Our target is a toxin of the PemK/MazF family, from a type II toxin-antitoxin system in Chloroflexota. The site spans strands and neighbouring loops, with a hydrophobic patch alongside polar and positively charged side chains.

Here is the target: MIGERNMAFQRGDVVLLPFPFSDLTTTKTRPAVVVSSDLYHDNRPDLLVAYVSSQLSQLREPTDHLLADWQAAGLLRPSFVRAKIATIEPTLVVHAVGTLSATDLEMVDQKLRSALGLTSPPLIDLIREMDFTEQSPAVVQTVAEQAVKAVTLFAQDDEMSVDLAHLRQLL

And here is our starting nanobody, numbered sequentially along its chain rather than by an antibody scheme: QLQLVESGGGLVQAGGSLRLSCTASGSTIVMGWFRQGPGKEREFVAVISVRSGVTYYVDSVKGRFTISRDNAKNTLYLQMNSLKSEDTAVYYCAAETIEDFDTYYWGKGTRVTVSS

This is the structural model for those sequences.
């Protein structure tokens, strides 16, 4: 495939935006993280970004993520990603200066889910109220596997693994 | 407001050395170097905290580049040793001030060309 993808932006890229947007000198910039997915980029010409701040006293733990690997991301100081989302044209990006670590990006995803109210999947809620006393073992197994999948998608931390055997025992 | 002026760029043979300087017109809390090679995005090179002196480097320059600062002169340095053709770029000084969080100030850059 002859893709011109070396200039494409992807989720987790740390980009610099003009500050203010009208400043044609670009001598002042502010960092942001690309959070739009490949699906979004395939269907829209713009980017969704979440803003980055080094004003740590402004951090609000439920919806903000303090970056563990801010240096590798190309930032100048300890910084956090906030749930301040903007739609920007890719031509406004002054530079791409780094990429979030996989761990930091996963935590940003979790904080964005919290900010958008996407913290409890319907399947998890349904399973909490299910009665399995009249279901076959095969049906119970299938439901448990779907529940683990749903919980994994909405877990706070990827390193917080769900024990499938343990979950099956509870059901 | 904050002005950053880089100097020290030039043409150097592979394996050679070069020292870049960046003078800041006011107080900074962090200073760093970025570079932009031909046809590439601007990439992080190194950063130093003004207060603590803690440094960090991108892996590709570790052991070859040294960032340092003269606090009395408000001047940032980048000592570049064992230069490679891949180090050819415009090098930019960057800084943040305590009065203007979330805003990175940039110099106009100094060109480094490494010939084989």
């Amino acid at each position: 495939m002859i893709g011109e993808r070396n200039m494409a932006f992807q989720r987790g890229d740390v980009v610099l935006l003009p500050f203010p947007f009208s400043d044609l000198t670009t001598t002042k910039t502010r960092p942001a993280v690309v959070v739009s997915s490949d699906l979004y980029h395939d269907n829209r010409p713009d980017l969704l970004v979440a803003y980055v701040s080094s004003q740590l006293s402004q951090l609000r733990e439920p919806t903000d993520h303090l970056l563990a690997d801010w240096q590798a991301a190309g930032l100048l100081r300890p910084s956090f990603v906030r749930a301040k989302i903007a739609t920007i044209e890719p031509t406004l990006v002054v530079h791409a200066v780094g990429t979030l670590s996989a761990t930091d990006l996963e935590m940003v995803d979790q904080k964005l889910r919290s900010a958008l109210g996407l913290t409890s999947p319907p399947l998890i809620d349904l399973i909490r109220e299910m009665d399995f006393t009249e279901q076959s073992p095969a049906v119970v197994q299938t439901v448990a596997e779907q529940a683990v999948k749903a919980v994994t998608l909405f877990a706070q931390d990827d390193e917080m693994s769900v024990d499938l055997a343990h979950l099956r025992q509870l059901l | 407001q904050l002005q950053l002026v880089e100097s020290g760029g030039g043409l150097v043979q592979a394996g050679g050395s070069l020292r870049l300087s960046c003078t800041a017109s006011g107080s900074t809390i962090v200073m760093g170097w970025f570079r932009q090679g031909p046809g590439k995005e601007r990439e992080f090179v190194a950063v130093i905290s003004v207060r603590s002196g803690v440094t960090y480097y991108v892996d590709s320059v570790k052991g070859r580049f040294t960032i340092s600062r003269d606090n009395a002169k408000n001047t940032l340095y980048l000592q570049m040793n064992s230069l490679k053709s891949e180090d050819t770029a415009v090098y930019y000084c960057a800084a943040e001030t305590i009065e203007d969080f979330d805003t990175y100030y940039w110099g106009k850059g100094t060109r480094v060309t490494v010939s084989s």

Nobody has measured binding here; the structures and outcomes are all computed predictions. The nanobody meets the site with its framework and its third binding loop, CDR3. Each mutant is built on, and compared with, the best design so far, which we call the incumbent.

## Mutant 1: Ala94 to Trp

Taken alone, Ala94 to Trp is predicted to bind less tightly than the incumbent. Ala94, at the base of CDR3, rests against the target's Leu76. With tryptophan there, the nanobody cannot be placed reliably, perhaps because the large ring lacks room. We keep alanine.

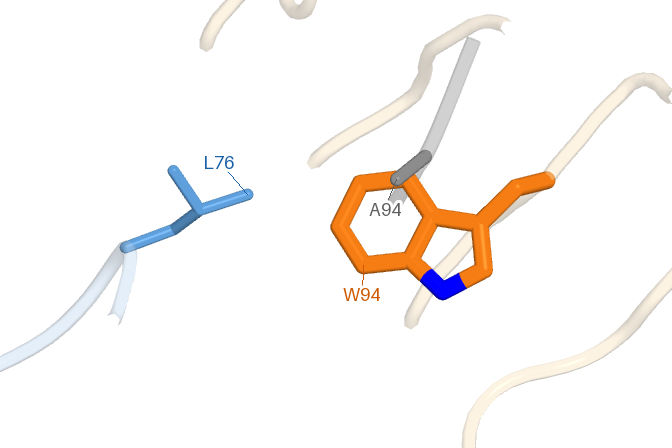
Ala94 to Trp, with the old side chain in gray, the new one in orange and the target's Leu76 in blue. Only one of the repeated predictions is pictured each time, with dashes for its possible hydrogen bonds; a bond that most other predictions lack is treated as absent in the text.

## Mutant 2: Phe101 to Lys

With Phe101 to Lys, we get a stronger predicted binder. The phenylalanine, in CDR3, lies against the target's Gln55 and Arg77. Lysine keeps the Gln55 contact, and its backbone hydrogen-bonds to the target's Arg30. A flexible, polar side chain may suit this polar surface better than a ring. This mutant becomes the incumbent.

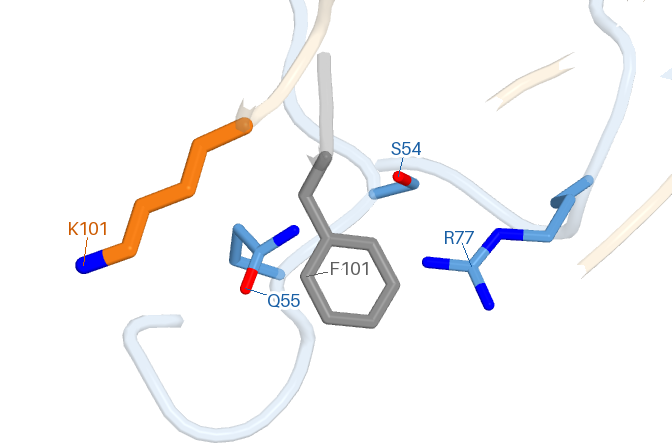
Phe101 to Lys beside the target's Ser54, Gln55 and Arg77.

## Mutant 3: Val47 to Ile and Tyr104 to Gln

For Val47 to Ile with Tyr104 to Gln, predicted affinity falls sharply. In the incumbent, framework Val47 touches the target's Trp70 and Leu76. Tyr104, in CDR3, nestles among the target's Leu16, Pro31, Leu75 and Leu76, hydrogen-bonds to the Leu76 backbone, and pairs backbone to backbone with Thr29. The mutant has no dependable placement. We might suspect the lost ring, but cannot separate the edits, and neither is kept.

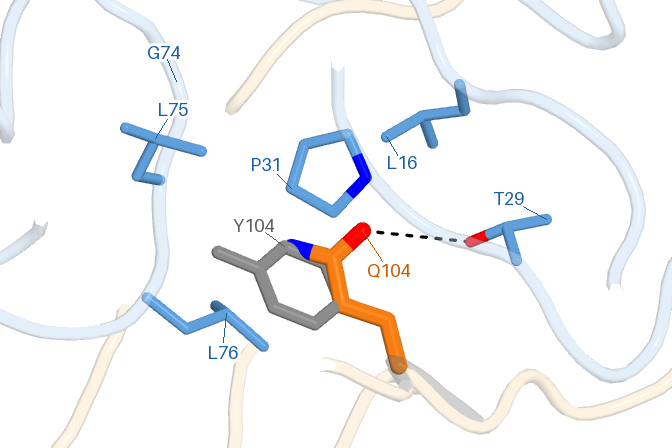
Tyr104 to Gln among target residues including Leu16, Thr29, Pro31 and Leu76.

## Mutant 4: Gly32 to Val

Following Gly32 to Val, modelled binding is reduced. The glycine, just after the first binding loop, only grazes the target's Leu76. Valine makes fuller contact, but the binder's Val30 and Val47 both lose theirs with that leucine, so the added bulk seems to displace its neighbours. Glycine stays.

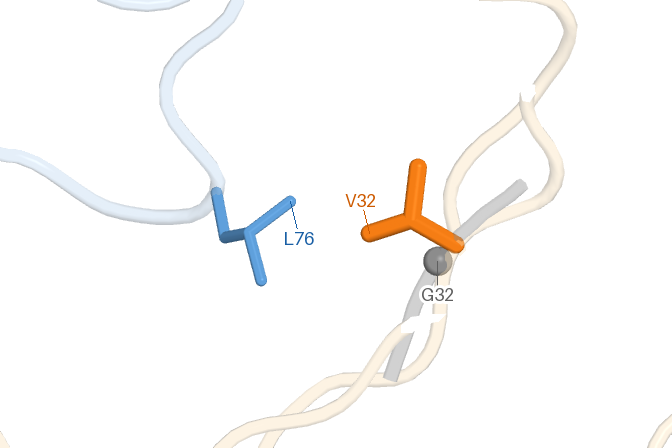
Gly32 to Val beside the target's Leu76.

## Mutant 5: Tyr104 to Arg

Tyr104 to Arg is computed to be strongly unfavorable. Tyrosine fills the hydrophobic patch around the target's Leu16, Pro31 and Leu76, whereas arginine yields no trustworthy complex. Burying a charge among such side chains is usually costly, which is a plausible explanation. The incumbent stands.

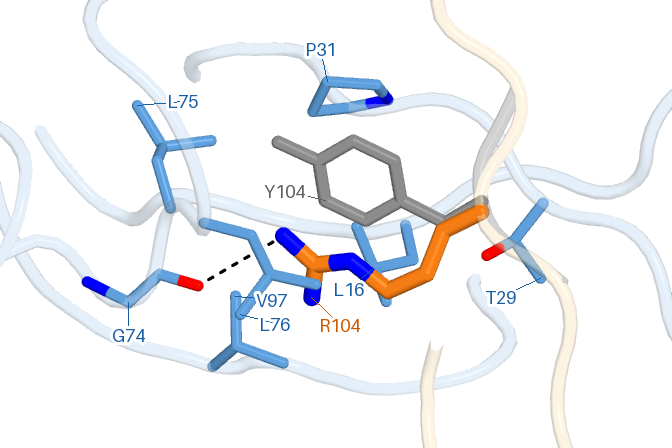
Tyr104 to Arg among target residues including Leu16, Pro31, Leu76 and Val97.

## Mutant 6: Ile29 to Glu

On its own, Ile29 to Glu is expected to bind about as tightly as the incumbent. Ile29, in the first binding loop, just brushes the target's Arg77. Glutamate lies against that arginine and forms a salt bridge, but the binder's Val30 loses touch with it. Gain and loss may cancel, and we stay with isoleucine.

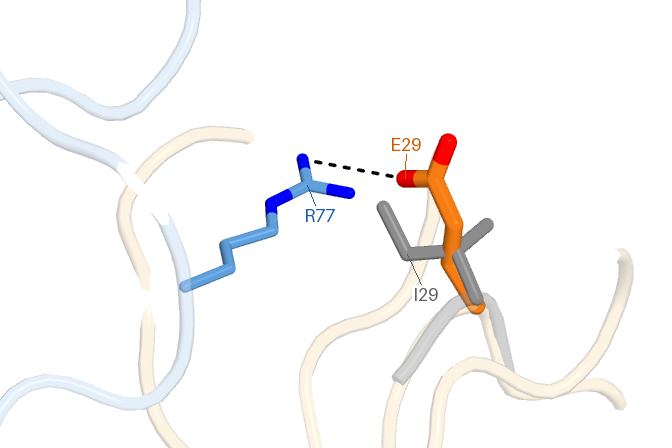
Ile29 to Glu beside the target's Arg77.

## Mutant 7: Asp102 to Glu

Asp102 to Glu gives a stronger predicted binder. In CDR3, aspartate touches the target's Ser53 and Gln55 and hydrogen-bonds to Ser53 and the Ser54 backbone. Glutamate, one carbon longer, still touches Ser53 but forms salt bridges with the target's Arg30 and Arg82. That extra reach probably helps.

Other contacts shift too. The binder's Asp100 gains a salt bridge to Arg30 as Lys101 loses its backbone bond there. Its Gln1 and Ile29 engage the target's Lys28 and Arg77, while some framework packing is lost. We carry Glu102 forward.

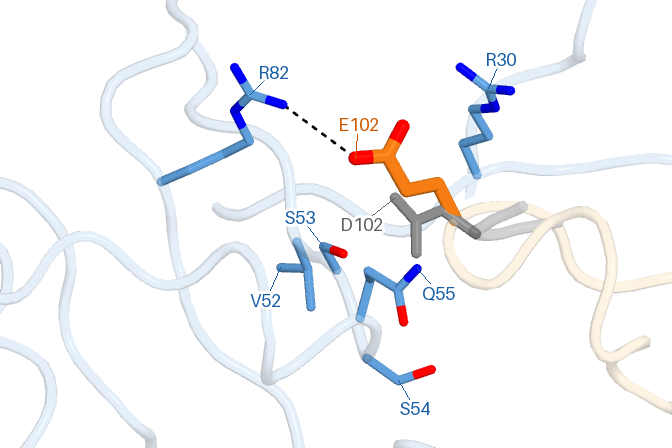
Asp102 to Glu with target residues including Arg30, Ser53, Ser54 and Arg82.

## Mutant 8: Glu96 to Phe

For Glu96 to Phe, computed affinity drops steeply. Glu96, early in CDR3, hydrogen-bonds to the target's Ser54 and pairs with the charge of Arg77. Phenylalanine instead leans on Leu76 and Arg77, while the binder's Ile29, Val30 and Lys101 lose packing contacts. New contacts here and elsewhere apparently cannot repay the lost polar bonds and disturbed neighbours. We drop the edit.

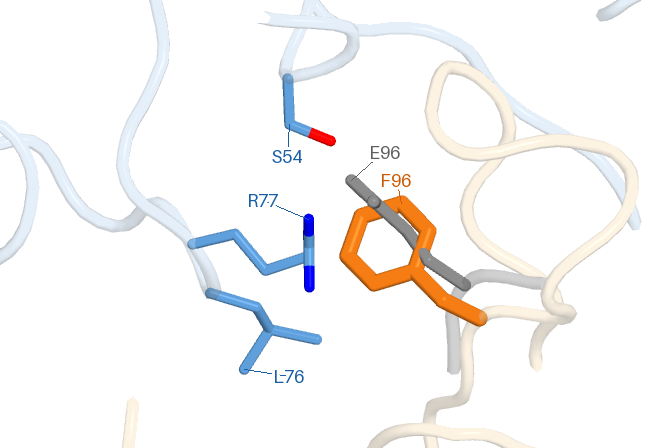
Glu96 to Phe with the target's Ser54, Leu76 and Arg77.

## Mutant 9: Tyr56 to Trp and Tyr104 to Asn

After Tyr56 to Trp and Tyr104 to Asn, predicted binding is greatly reduced. At framework position 56, tryptophan keeps the contact with the target's Gln71 and adds Trp70. Asn104 retains the backbone pairing with the target's Thr29, but loses the hydrophobic packing and the bond to Leu76. That loss is the likelier cause, though this pair cannot prove it. Neither edit is kept.

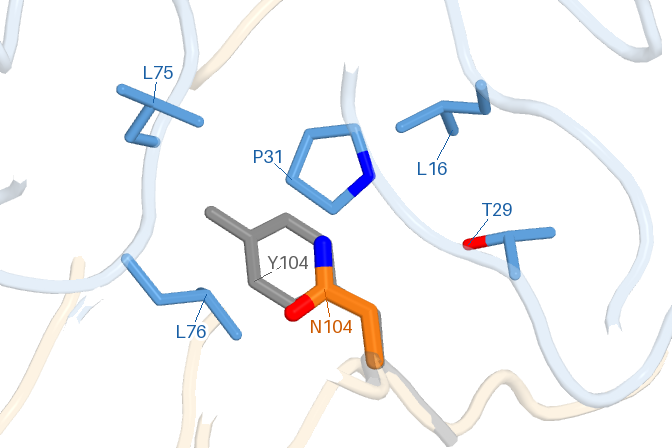
Tyr104 to Asn with the target's Leu16, Thr29, Pro31, Leu75 and Leu76.

## Mutant 10: Asp100 to Tyr

Asp100 to Tyr is predicted to be highly unfavorable. This CDR3 aspartate forms a salt bridge with the target's Arg30, while tyrosine finds no lasting partner. Next door, Lys101 loses its packing against the target's Ser54 and its hydrogen bond to Gln55. The charge pair may help hold the loop in place, and we keep it.

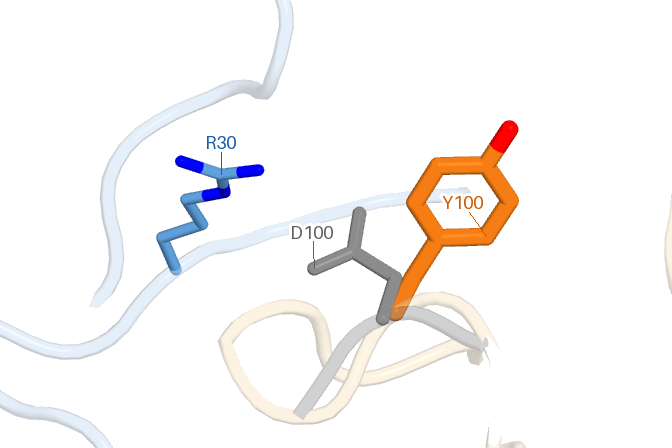
Asp100 to Tyr beside the target's Arg30.

## Mutant 11: Val30 to Leu and Lys101 to Tyr

Taken together, Val30 to Leu and Lys101 to Tyr are expected to bind far less tightly. In the incumbent, Val30 sits against the target's Leu76 and Arg77, and Lys101 touches and hydrogen-bonds to Ser54 and Gln55. The mutant's position is too uncertain for us to read new contacts, and we cannot divide the blame. Both edits are set aside.

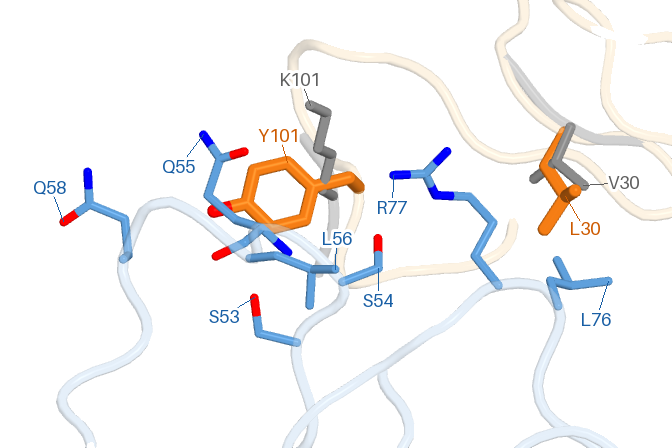
Lys101 to Tyr and Val30 to Leu, laid onto the incumbent's pose, with target residues including Ser54, Gln55, Leu76 and Arg77.

## Mutant 12: Lys101 to Tyr

With Lys101 to Tyr alone, we have a much weaker predicted binder. Again no reliable complex emerges, so this edit is damaging even without Leu30. Lysine engages the target's Ser54 and Gln55 despite the like charge of nearby Arg77. It has now outranked both phenylalanine and tyrosine, suggesting that rings fit this spot less well. Lysine stays.

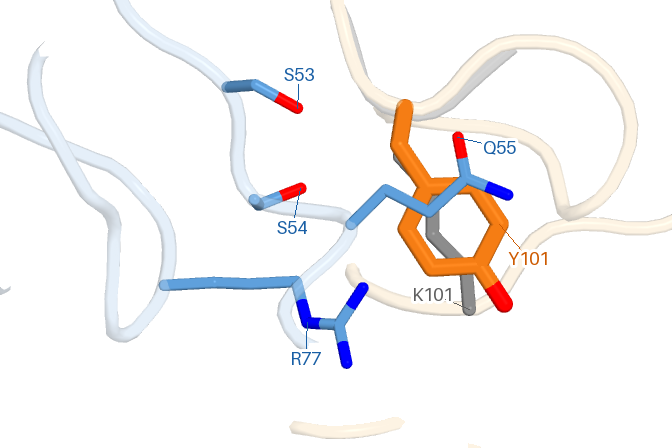
Lys101 to Tyr with the target's Ser53, Ser54, Gln55 and Arg77.

## Mutant 13: Ser49 to Glu and Glu96 to Gln

For Ser49 to Glu with Glu96 to Gln, predicted affinity rises. Ser49, in the second binding loop, has no consistent partner, but Glu49 forms a salt bridge with the target's Arg77. Position 96 gives up its own bridge to that arginine while keeping the hydrogen bond to the target's Ser54, and Lys101 loses its bond to Gln55. Arg77 may be better served from position 49, although neither edit can be credited alone. Both join the incumbent.

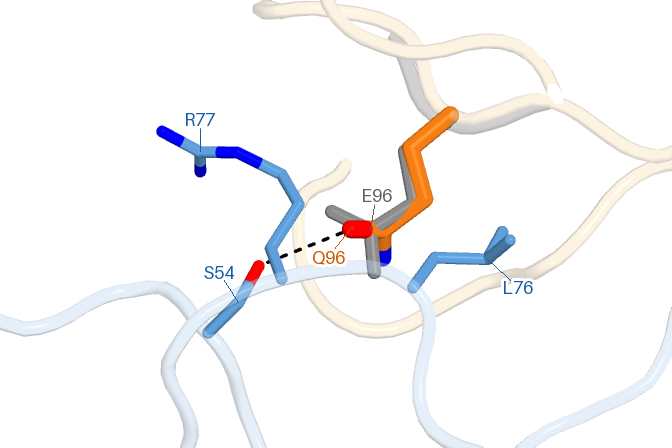
Glu96 to Gln with the target's Ser54, Leu76 and Arg77.

## Mutant 14: Tyr104 to Leu

Following Tyr104 to Leu, modelled binding is much reduced. Leucine keeps the backbone pairing with the target's Thr29 and still touches Pro31 and Leu76. But it misses Leu16, Leu75 and the hydrogen bond to Leu76, and the binder's Ala94 also loses its Leu76 contact. Being hydrophobic seems insufficient without tyrosine's reach and hydroxyl, so we keep tyrosine.

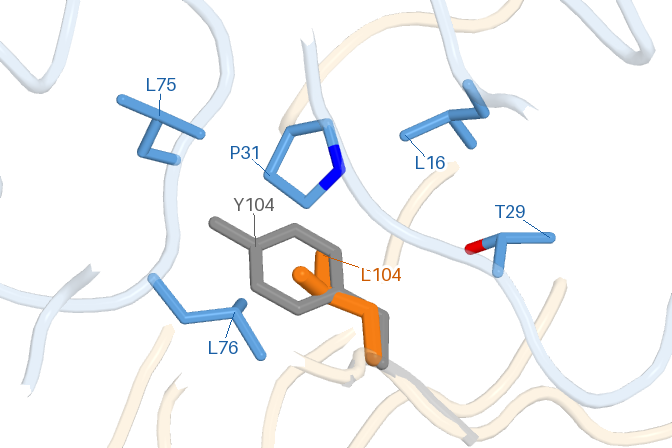
Tyr104 to Leu with the target's Leu16, Thr29, Pro31, Leu75 and Leu76.

## Mutant 15: Asp100 to Tyr

On the updated incumbent, Asp100 to Tyr is again computed to be very unfavorable. The salt bridge to the target's Arg30 disappears, and tyrosine makes no stable contact. This time nothing is lost elsewhere, which points more directly to the charge pair itself. Aspartate stays.

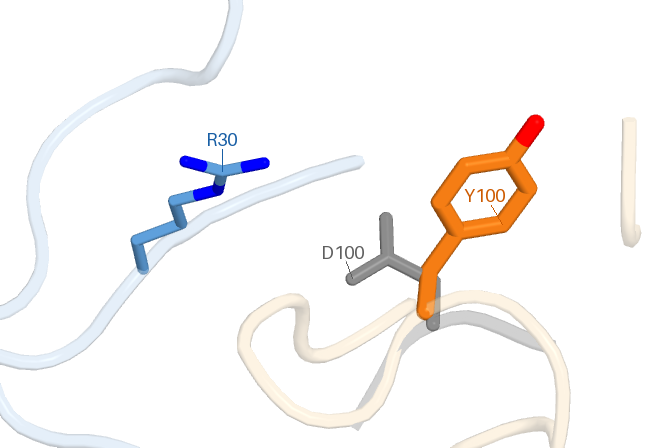
Asp100 to Tyr next to the target's Arg30.

## What this target wants

The best design overall carries Ser49 to Glu, Glu96 to Gln, Phe101 to Lys and Asp102 to Glu. It is predicted to bind far better than the start, with a confidently modelled interface.

Here is its sequence: QLQLVESGGGLVQAGGSLRLSCTASGSTIVMGWFRQGPGKEREFVAVIEVRSGVTYYVDSVKGRFTISRDNAKNTLYLQMNSLKSEDTAVYYCAAQTIEDKETYYWGKGTRVTVSS

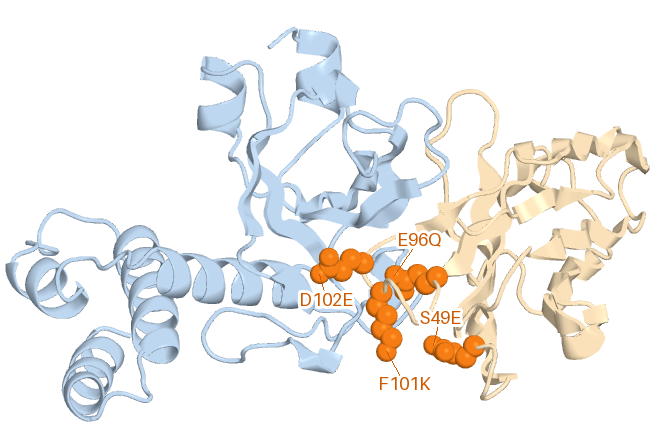
The whole final complex, with the target in pale blue, the binder in pale orange and the side chains that differ from the start as orange spheres.

The predictions favor tyrosine at binder position 104, filling the hydrophobic patch while it and Trp106 pair with the target's backbone at Thr29 and Thr27. They favor acidic side chains facing the target's arginines: Asp100 at Arg30, Glu102 at Arg30 and Arg82, and Glu49, tested only alongside Gln96, at Arg77. Near the target's Ser54, they prefer flexible, polar residues, namely Gln96 and Lys101.

They argue against replacing Tyr104, against aromatic rings at binder positions 96, 100 and 101, and against extra bulk at Gly32 and Ala94, which face the target's Leu76. And they suggest weighing every new contact against what its neighbours lose.